The binder covered a surface of a Strongyloidea guanylate cyclase made up of a β-strand, a neighbouring helix and a second helical region with adjoining loops. Much of this surface was nonpolar, with charged residues scattered across it. Everything said here about binding, structures and outcomes alike, came from computational prediction rather than measurement.

Target sequence: MDHVFSTLEQYAANLEEEIEARTKELTEERKKSDILLYRMLPKKVAEKLKLGLSVEPESFDCVTLFFSDVVSFTALASRCTPMQVINILNDLYTLFDAIIYEHDVYKVETIGDGYLCASGVPVRNGNEHAKEVAEMSFELLRDIKEFRIPHLPNERVNIRVGLHTGFDLLC

Starting sequence of the 82-residue minibinder: AIRELRLSPSRDGFSASLALDNDDDDDDDEELLRAIVDLFDAYSSLVRRFRRNDDDDDDDRRRALRDLADDFDKLYRRIRRA

A model of the two together, with the target as the first chain:
């Protein structure tokens, strides 16, 4: 009688430990998912979701930004006159402008050798923003292969591209 | 030419940084850019699920988030770093 009861107590303790361990695993997986989710949403949207409040549909619309600059531009510019630098940038931006014109992309600004544009602003386009910027970037990658600097015809221009998809700063 | 890819989740979204050059390895750049687009589309689709305010989908949304995080980790491990 005492041996059977002691065995049952040990079996119940082992089951309790197994249940507790599995519950902890599920709870931590849920916490990881929640942490990632709230880190990926705008602060105002995340706060409303934590409170169970309704969120405006427009608060969830994403946009995609594109920005680029010229790799080692300072080194390139040191081998050019100021007018030659201006011409390089004008020719490069003419190439960018032509490609962007064929896509649902809005030119935001140029700053030196930097070029900034966006899709999904000022007019929302649903989920098309990432696709439009990506396809624009594919075409830019192909077309920039043929870009040449008149006074440096063997020099090739390399760019860095930053892409960002997320919530509009106006939210 | 130096190639650099960085993926950064944040409260404002995902960021990817890519150094593009005009040499002959375009196929690898296209595959990487397409994988980034797939992550952006998955992110945008996940965000739109929260727009519906549908409590029955909460487990599906959490599952989709874990899948997105896994895809993000797979892409990150695939990519060479400068």
């Amino acid at each position: 009688m005492d041996h059977v009861f002691s065995t049952l107590e040990q079996y119940a303790a082992n089951l309790e430990e197994e249940i507790e361990a599995r519950t902890k695993e599920l709870t931590e997986e849920r916490k990881k998912s929640d942490i990632l989710l709230y880190r990926m949403l705008p602060k105002k949207v995340a706060e409303k979701l934590k409170l169970g409040l309704s969120v405006e549909p427009e608060s969830f619309d994403c946009v995609t930004l594109f920005f680029s600059d010229v790799v080692s531009f300072t080194a390139l510019a040191s081998r050019c006159t100021p007018m030659q630098v201006i011409n390089i940038l004008n020719d490069l931006y003419t190439l960018f402008d032509a490609i962007i014109y064929e896509h649902d992309v809005y030119k935001v600004e140029t700053i030196g050798d930097g070029y900034l544009c966006a899709s999904g602003v000022p007019v929302r386009n649903g989920n098309e923003h990432a696709k439009e910027v990506a396809e624009m970037s594919f075409e830019l990658l192909r077309d920039i292969k043929e870009f040449r600097i008149p006074h440096l015809p063997n020099e090739r221009v390399n760019i860095r591209v930053g892409l960002h998809t997320g919530f509009d700063l106006l939210c | 030419a130096i190639r650099e890819l960085r993926l950064s989740p944040s409260r404002d979204g995902f960021s990817a940084s890519l150094a593009l050059d005009n040499d002959d390895d375009d196929d690898d750049d296209e595959e990487l850019l397409r994988a980034i687009v797939d992550l952006f589309d998955a992110y945008s689709s996940l965000v739109r699920r929260f727009r519906r305010n549908d409590d029955d989908d909460d487990d599906d949304r959490r599952r989709a988030l874990r899948d997105l995080a896994d895809d993000f980790d797979k892409l990150y491990r695939r990519i060479r770093r400068a």

Each design was made from the working design, meaning the best one so far. Initially this was the starting binder, which could not be placed on the target with confidence.

## Design 1: F14E, A19G, N53S

The mutations F14E, A19G and N53S were predicted to impair binding and were dropped. The first two lay in the binder's third strand and the last in a loop. Neither design had a reliable pose, so contacts could not explain the difference.

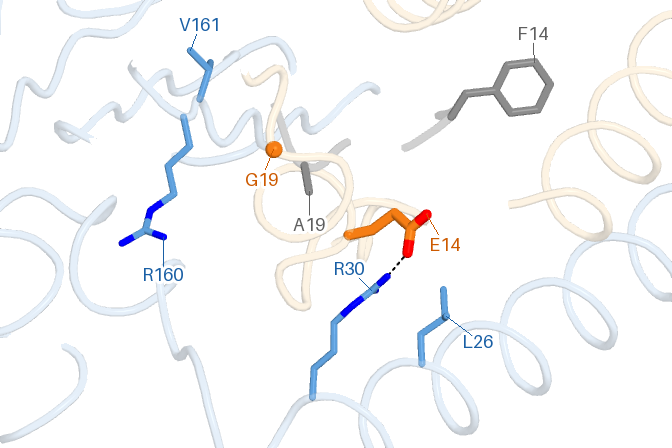
F14E and A19G near target R30, R160 and V161, with the old binder laid onto the new pose (old side chains gray, new ones orange, target residues blue). The close-ups each come from a single predicted structure, whose polar contacts are dashed; the text goes by what most predictions agree on, which may be fewer bonds.

## Design 2: R51M

R51M was predicted to improve binding and entered the working design. The binder now docked confidently, with M51 of its first helix resting against target V45, V55, P57 and F60 and sharing a backbone hydrogen bond with V55. Flexible, uncharged methionine probably suited this nonpolar patch better than arginine.

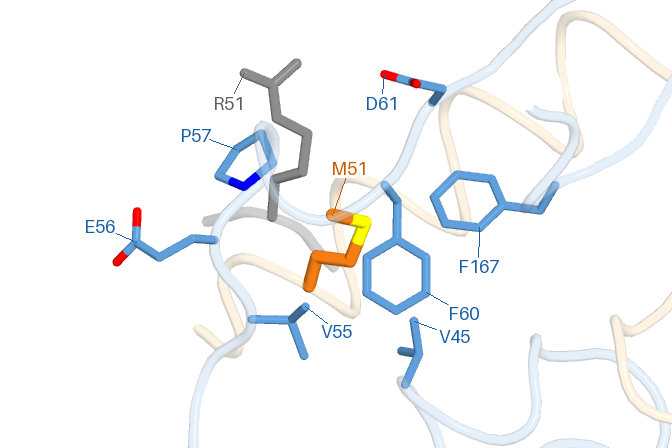
R51M among target V45, V55, P57 and F60.

## Design 3: L33F, M51F, D58Q

With L33F, M51F and D58Q, the binder was predicted to bind worse, and the set was rejected. Binder L33 had touched target F138, M51 had occupied the nonpolar patch, and D58 had formed a salt bridge with target R30. No dependable pose remained, and no single mutation could be blamed.

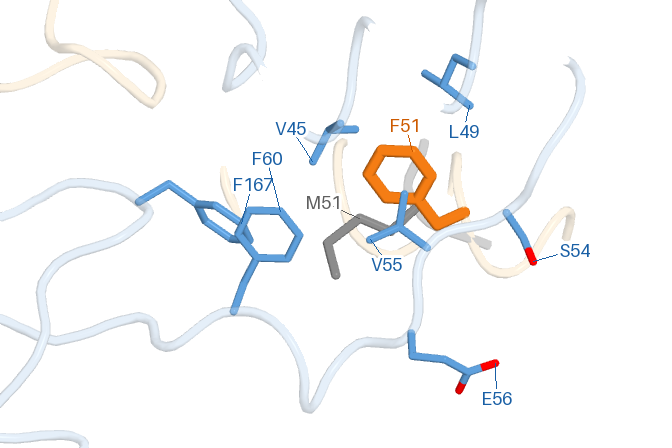
M51F laid onto the earlier pose, near target V45, V55 and F60.

## Design 4: F14M, S17V, V37F

The predicted effect of F14M, S17V and V37F was strongly positive, and all three were kept. In the first helix, V37 had met target A130 and K131; in a shifted pose, F37 lay against V133, A134, S137 and L163. The larger ring plausibly filled the space between the target's helix and strand, although its contribution was not isolated.

The strand pairing also changed. Binder F14 had grazed target G166, whereas M14 took over the backbone hydrogen bond to target T165 from binder A16. Position 17 gave up a hydrogen bond to target H164 and kept only marginal contacts.

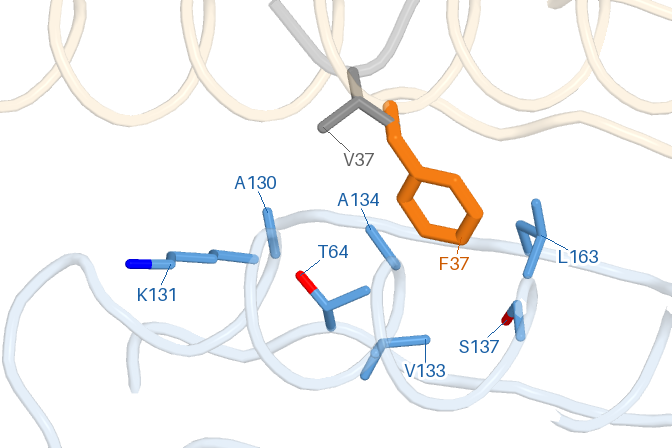
V37F beside target V133, A134, S137 and L163.

## Design 5: S10R, E30D

S10R with E30D was predicted to impair binding and was not retained. Binder loop position 10 lost its faint contact with target K43. In the first helix, the shorter D30 still reached target F138 but no longer L141. A new salt bridge from binder D26 to target K145 apparently did not offset the losses.

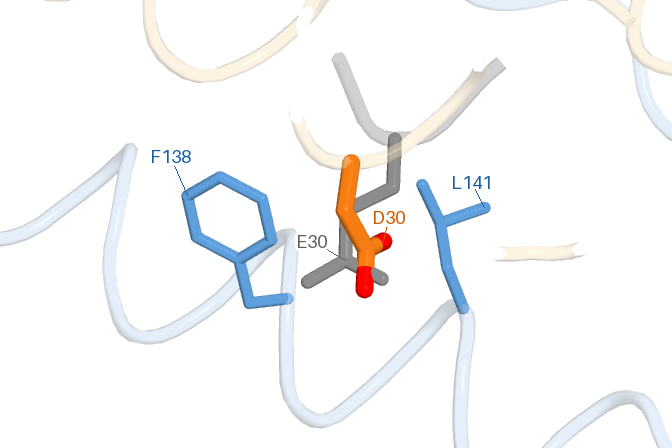
E30D with target F138 and L141.

## Design 6: D23I, I36R, N53F

The design carrying D23I, I36R and N53F was predicted to bind far worse and was discarded. Binder D23 and I36 had only brushed target R156 and L163, respectively, while loop residue N53 had rested on target L49 and S54. The pose became uncertain, perhaps because of a charge near nonpolar L163 or added bulk in the loop.

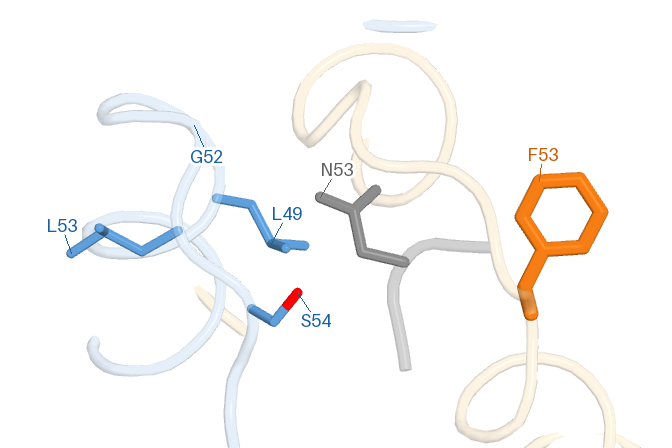
N53F laid onto the earlier pose, near target L49 and S54.

## Design 7: A16L

A16L alone had a strongly negative predicted effect, so alanine stayed. This strand position kept its backbone hydrogen bond with target L163 and added packing against it, but the pose shifted and the binder lost contacts with target M40, P42 and K43. Leucine may have been too large for the earlier arrangement.

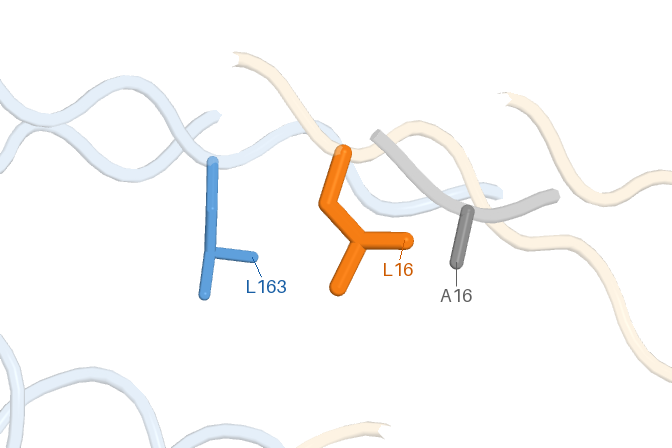
A16L and target L163, with the old binder laid onto the new pose.

## Design 8: P9L, S10E, F37E

Together, P9L, S10E and F37E were predicted to impair binding severely and were dropped. Binder P9 had contacted target R39 and K43, with S10 just reaching K43, but the variant could not be docked reliably. Placing a carboxylate in the largely nonpolar site of F37 was a likely cause, though it was not tested separately.

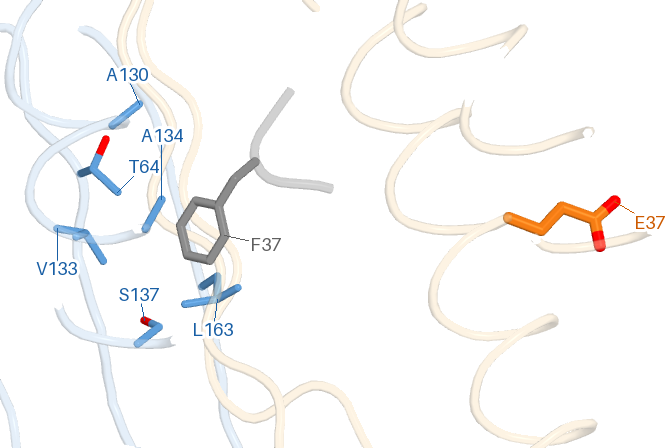
F37E laid onto the earlier pose, among target V133, A134 and L163.

## Design 9: D12E, D41E, L65V

The predicted effect of D12E, D41E and L65V was negative, leaving the working design unchanged. Binder loop position 12 exchanged contacts with target P42, K43 and F167 for a hydrogen bond to H164, while position 41 remained peripheral. In the second helix, the shorter V65 still met target L36 and L37 but lost M40. Even chemically conservative mutations thus altered the fit.

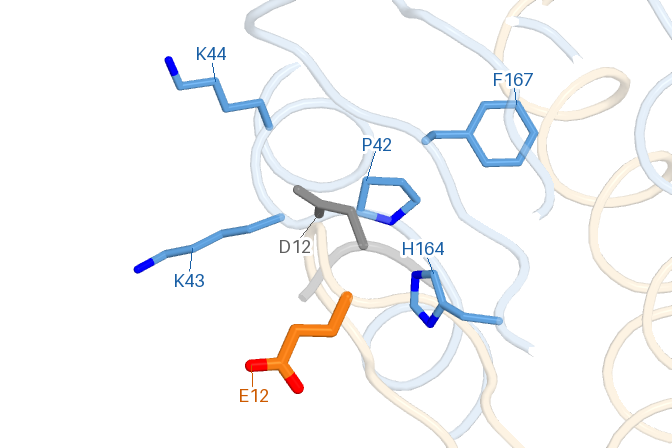
D12E near target P42, K43, H164 and F167.

## Design 10: N53A

The N53A design was predicted to bind far worse and was set aside. Asparagine had lain against target L49 and S54, whereas alanine made no lasting contact. Distant contacts, including binder L20 with target V161, also disappeared, suggesting that this loop residue helped seat the whole binder.

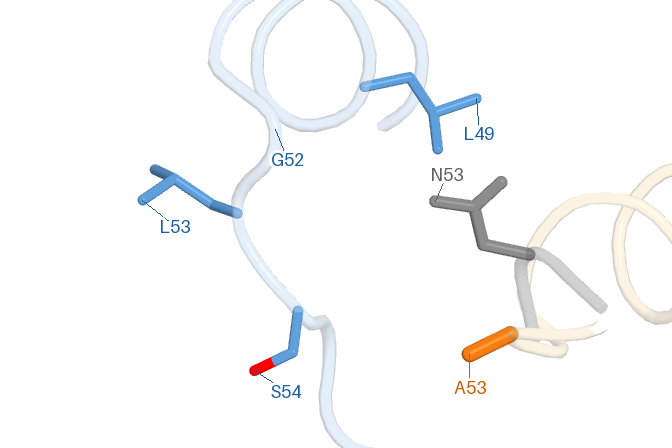
N53A beside target L49 and S54.

## Design 11: P9F, L18R, D58A

Combining P9F, L18R and D58A was predicted to impair binding, and none was kept. Binder F9 touched target M40 instead of R39 and K43, and A58 could not maintain the salt bridge to target R30. Binder R18 preserved the backbone hydrogen bond with target V161, illustrating that strand pairing can survive a very different side chain.

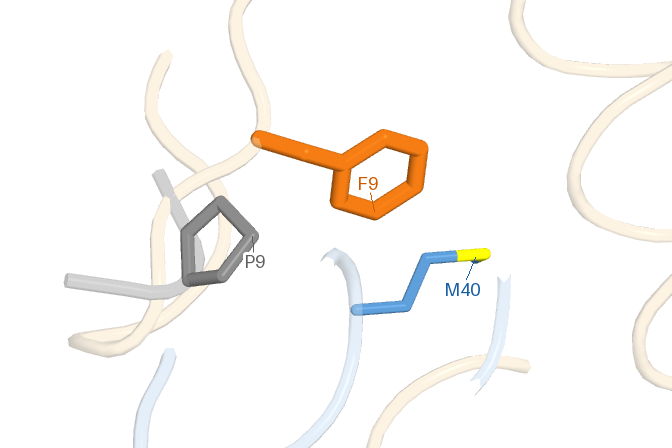
P9F and target M40, with the old binder laid onto the new pose.

## Design 12: F40Y

F40Y was predicted to impair binding greatly and was rejected. In the binder's first helix, F40 had packed against target L163, H164 and T165; with tyrosine, no trustworthy pose emerged. The added hydroxyl may have lacked room or a hydrogen-bond partner.

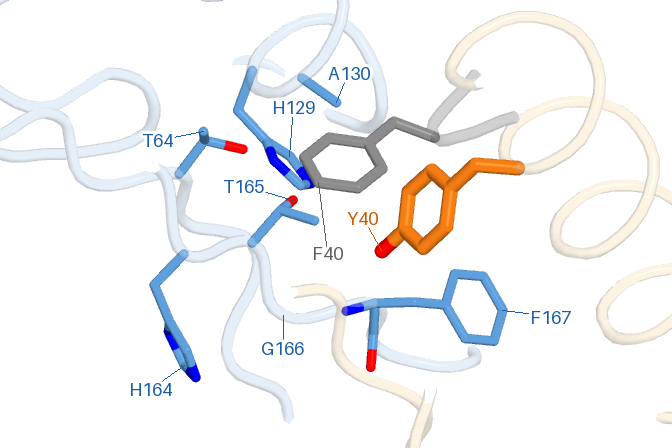
F40Y near target T64, H129, H164 and T165.

## Design 13: F40I

For F40I, the predicted effect was strongly negative, and phenylalanine remained. Its packing on the target strand again gave way to an uncertain pose. Since both tyrosine and the smaller, branched isoleucine fared poorly, the site appeared to favor phenylalanine's shape as well as its nonpolar character.

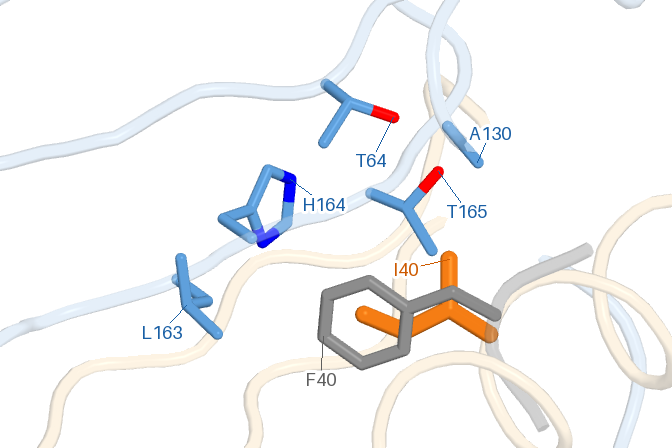
F40I laid onto the earlier pose, near target L163, H164 and T165.

## Design 14: V17E, E30D, F50R

With V17E, E30D and F50R, the binder was predicted to bind much worse, and the set was discarded. F50 of the first helix had nestled among target L37, L41 and L49, whereas R50 only skimmed L37 in a shifted pose. Arginine probably suited these leucines poorly, although position 30 also lost target L141 again. Position 17 stayed marginal.

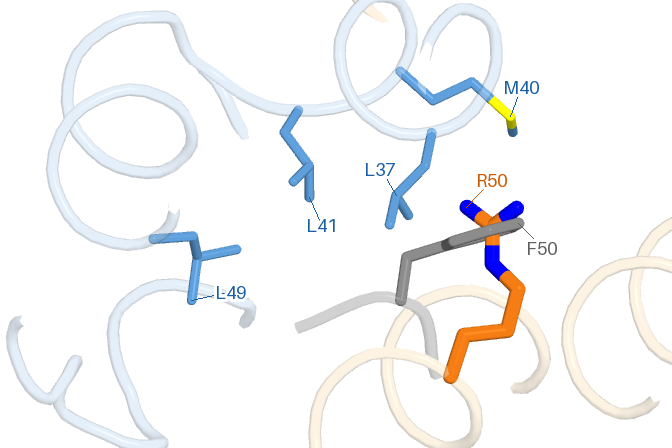
F50R among target L37, M40, L41 and L49.

## Design 15: A19K, L20Y

A19K and L20Y were predicted to improve binding, and both joined the working design. In the third strand, A19 had scarcely reached target I159 and R160, while the longer K19 met V71. Binder Y20 kept leucine's contacts with target L141 and I159, including the backbone hydrogen bond, and touched I144 instead of V161. Binder D26 also gained a salt bridge with target K145. Greater side-chain reach may have helped, but neither mutation was tested alone.

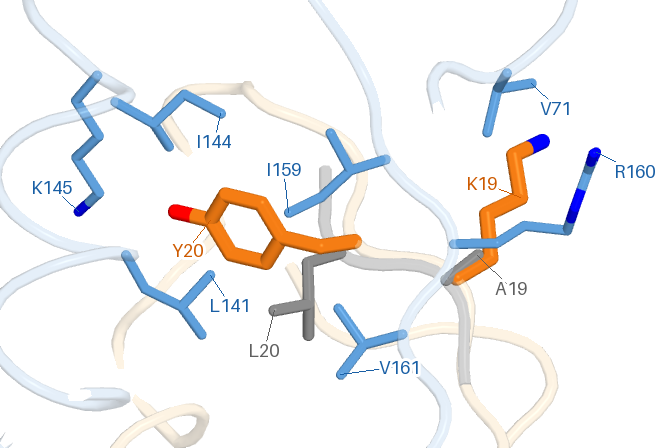
L20Y and A19K with target V71, L141, I144 and I159.

## Design 16: A16L, D41A, R48T

A16L, D41A and R48T had a negative predicted effect and were not adopted. In the first helix, T48 lost arginine's hydrogen bond to target N127 and most of its packing on F167, while position 41 loosened its contact with target K131. Binder L16 kept the backbone bond to target L163 but, as in design 7, was accompanied by a shifted pose.

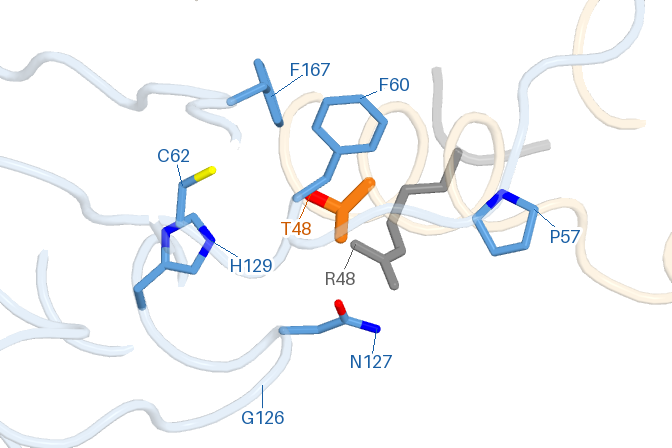
R48T near target N127, H129 and F167.

## Design 17: N22P, D25S, A35E

N22P, D25S and A35E left predicted binding about the same and were not carried forward. In the binder loop, P22 replaced hydrogen bonds to target I144, V157 and N158 with packing in the same area, and S25 gained a hydrogen bond to target K145. These changes may have balanced out. Position 35 made no steady contact in either form.

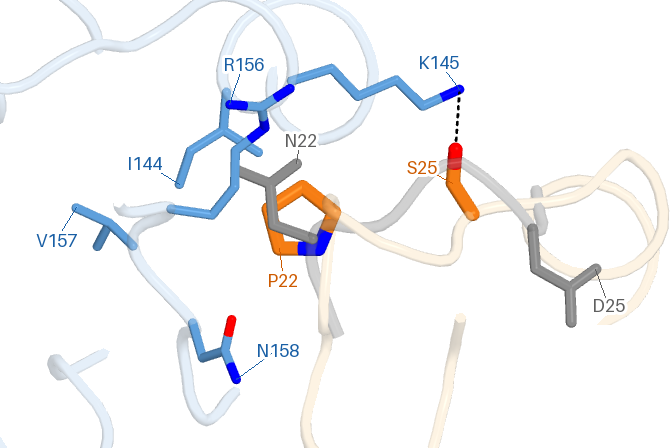
N22P and D25S beside target K145, R156, V157 and N158.

## Design 18: L68F

The predicted effect of L68F was roughly neutral, so leucine stayed. From the second helix, F68 retained contact with target M40 and added L36, but contacts elsewhere, such as binder V47 with target P42, were lost. The extra packing brought no evident net gain.

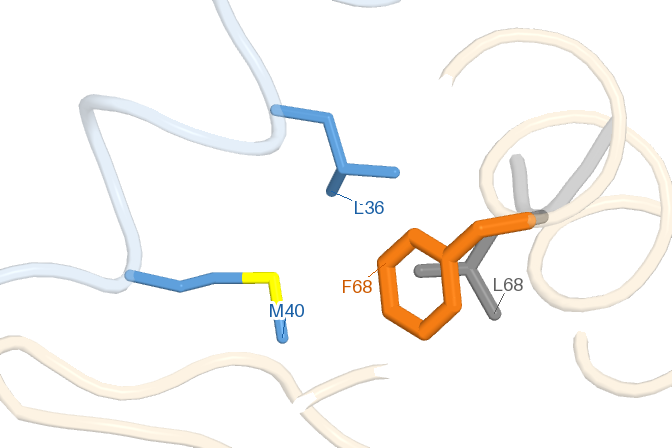
L68F with target L36 and M40.

## The resulting binder and its interface

Design 15 was the best overall and was predicted to bind far better than the starting binder. It carried F14M, S17V, A19K, L20Y, V37F and R51M.

Final sequence: AIRELRLSPSRDGMSAVLKYDNDDDDDDDEELLRAIFDLFDAYSSLVRRFMRNDDDDDDDRRRALRDLADDFDKLYRRIRRA

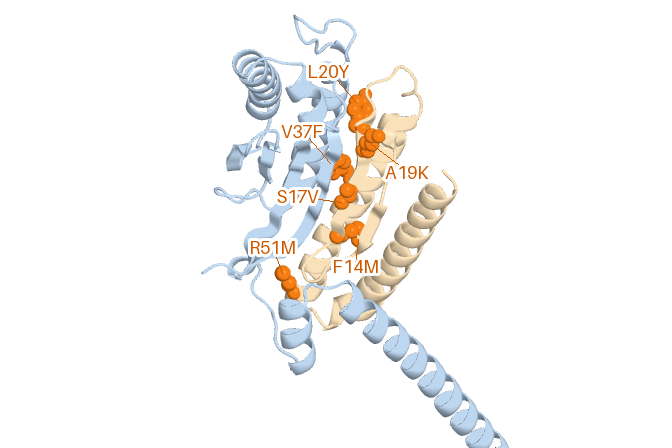
The whole final complex, with the target pale blue, the binder pale orange and side chains that differ from the start as orange spheres.

The predictions favored a binder strand that paired with target I159 to T165 through the backbones of positions 14, 16, 18 and 20, with a small alanine at 16 and, taken together, lysine at 19 and tyrosine at 20. In the first helix they favored nonpolar side chains: phenylalanine at 37 and 40 around target L163, phenylalanine at 50 among the target's leucines, and methionine at 51 against target V45, V55, P57 and F60. Single mutations supported the choices at 16, 40 and 51, as well as asparagine at 53; the others rested on combined changes. Binder L65 and either leucine or phenylalanine at 68 covered target M40.

Around this core, the favored design kept polar partners, pairing binder D26 with target K145, R48 with target N127 and D58 with target R30. The predictions argued against charge at binder positions 37, 50 and 51, bulk at 16, tyrosine or isoleucine at 40, and alanine at 53. Less directly, they also disfavored shorter side chains at 30, 48 and 65.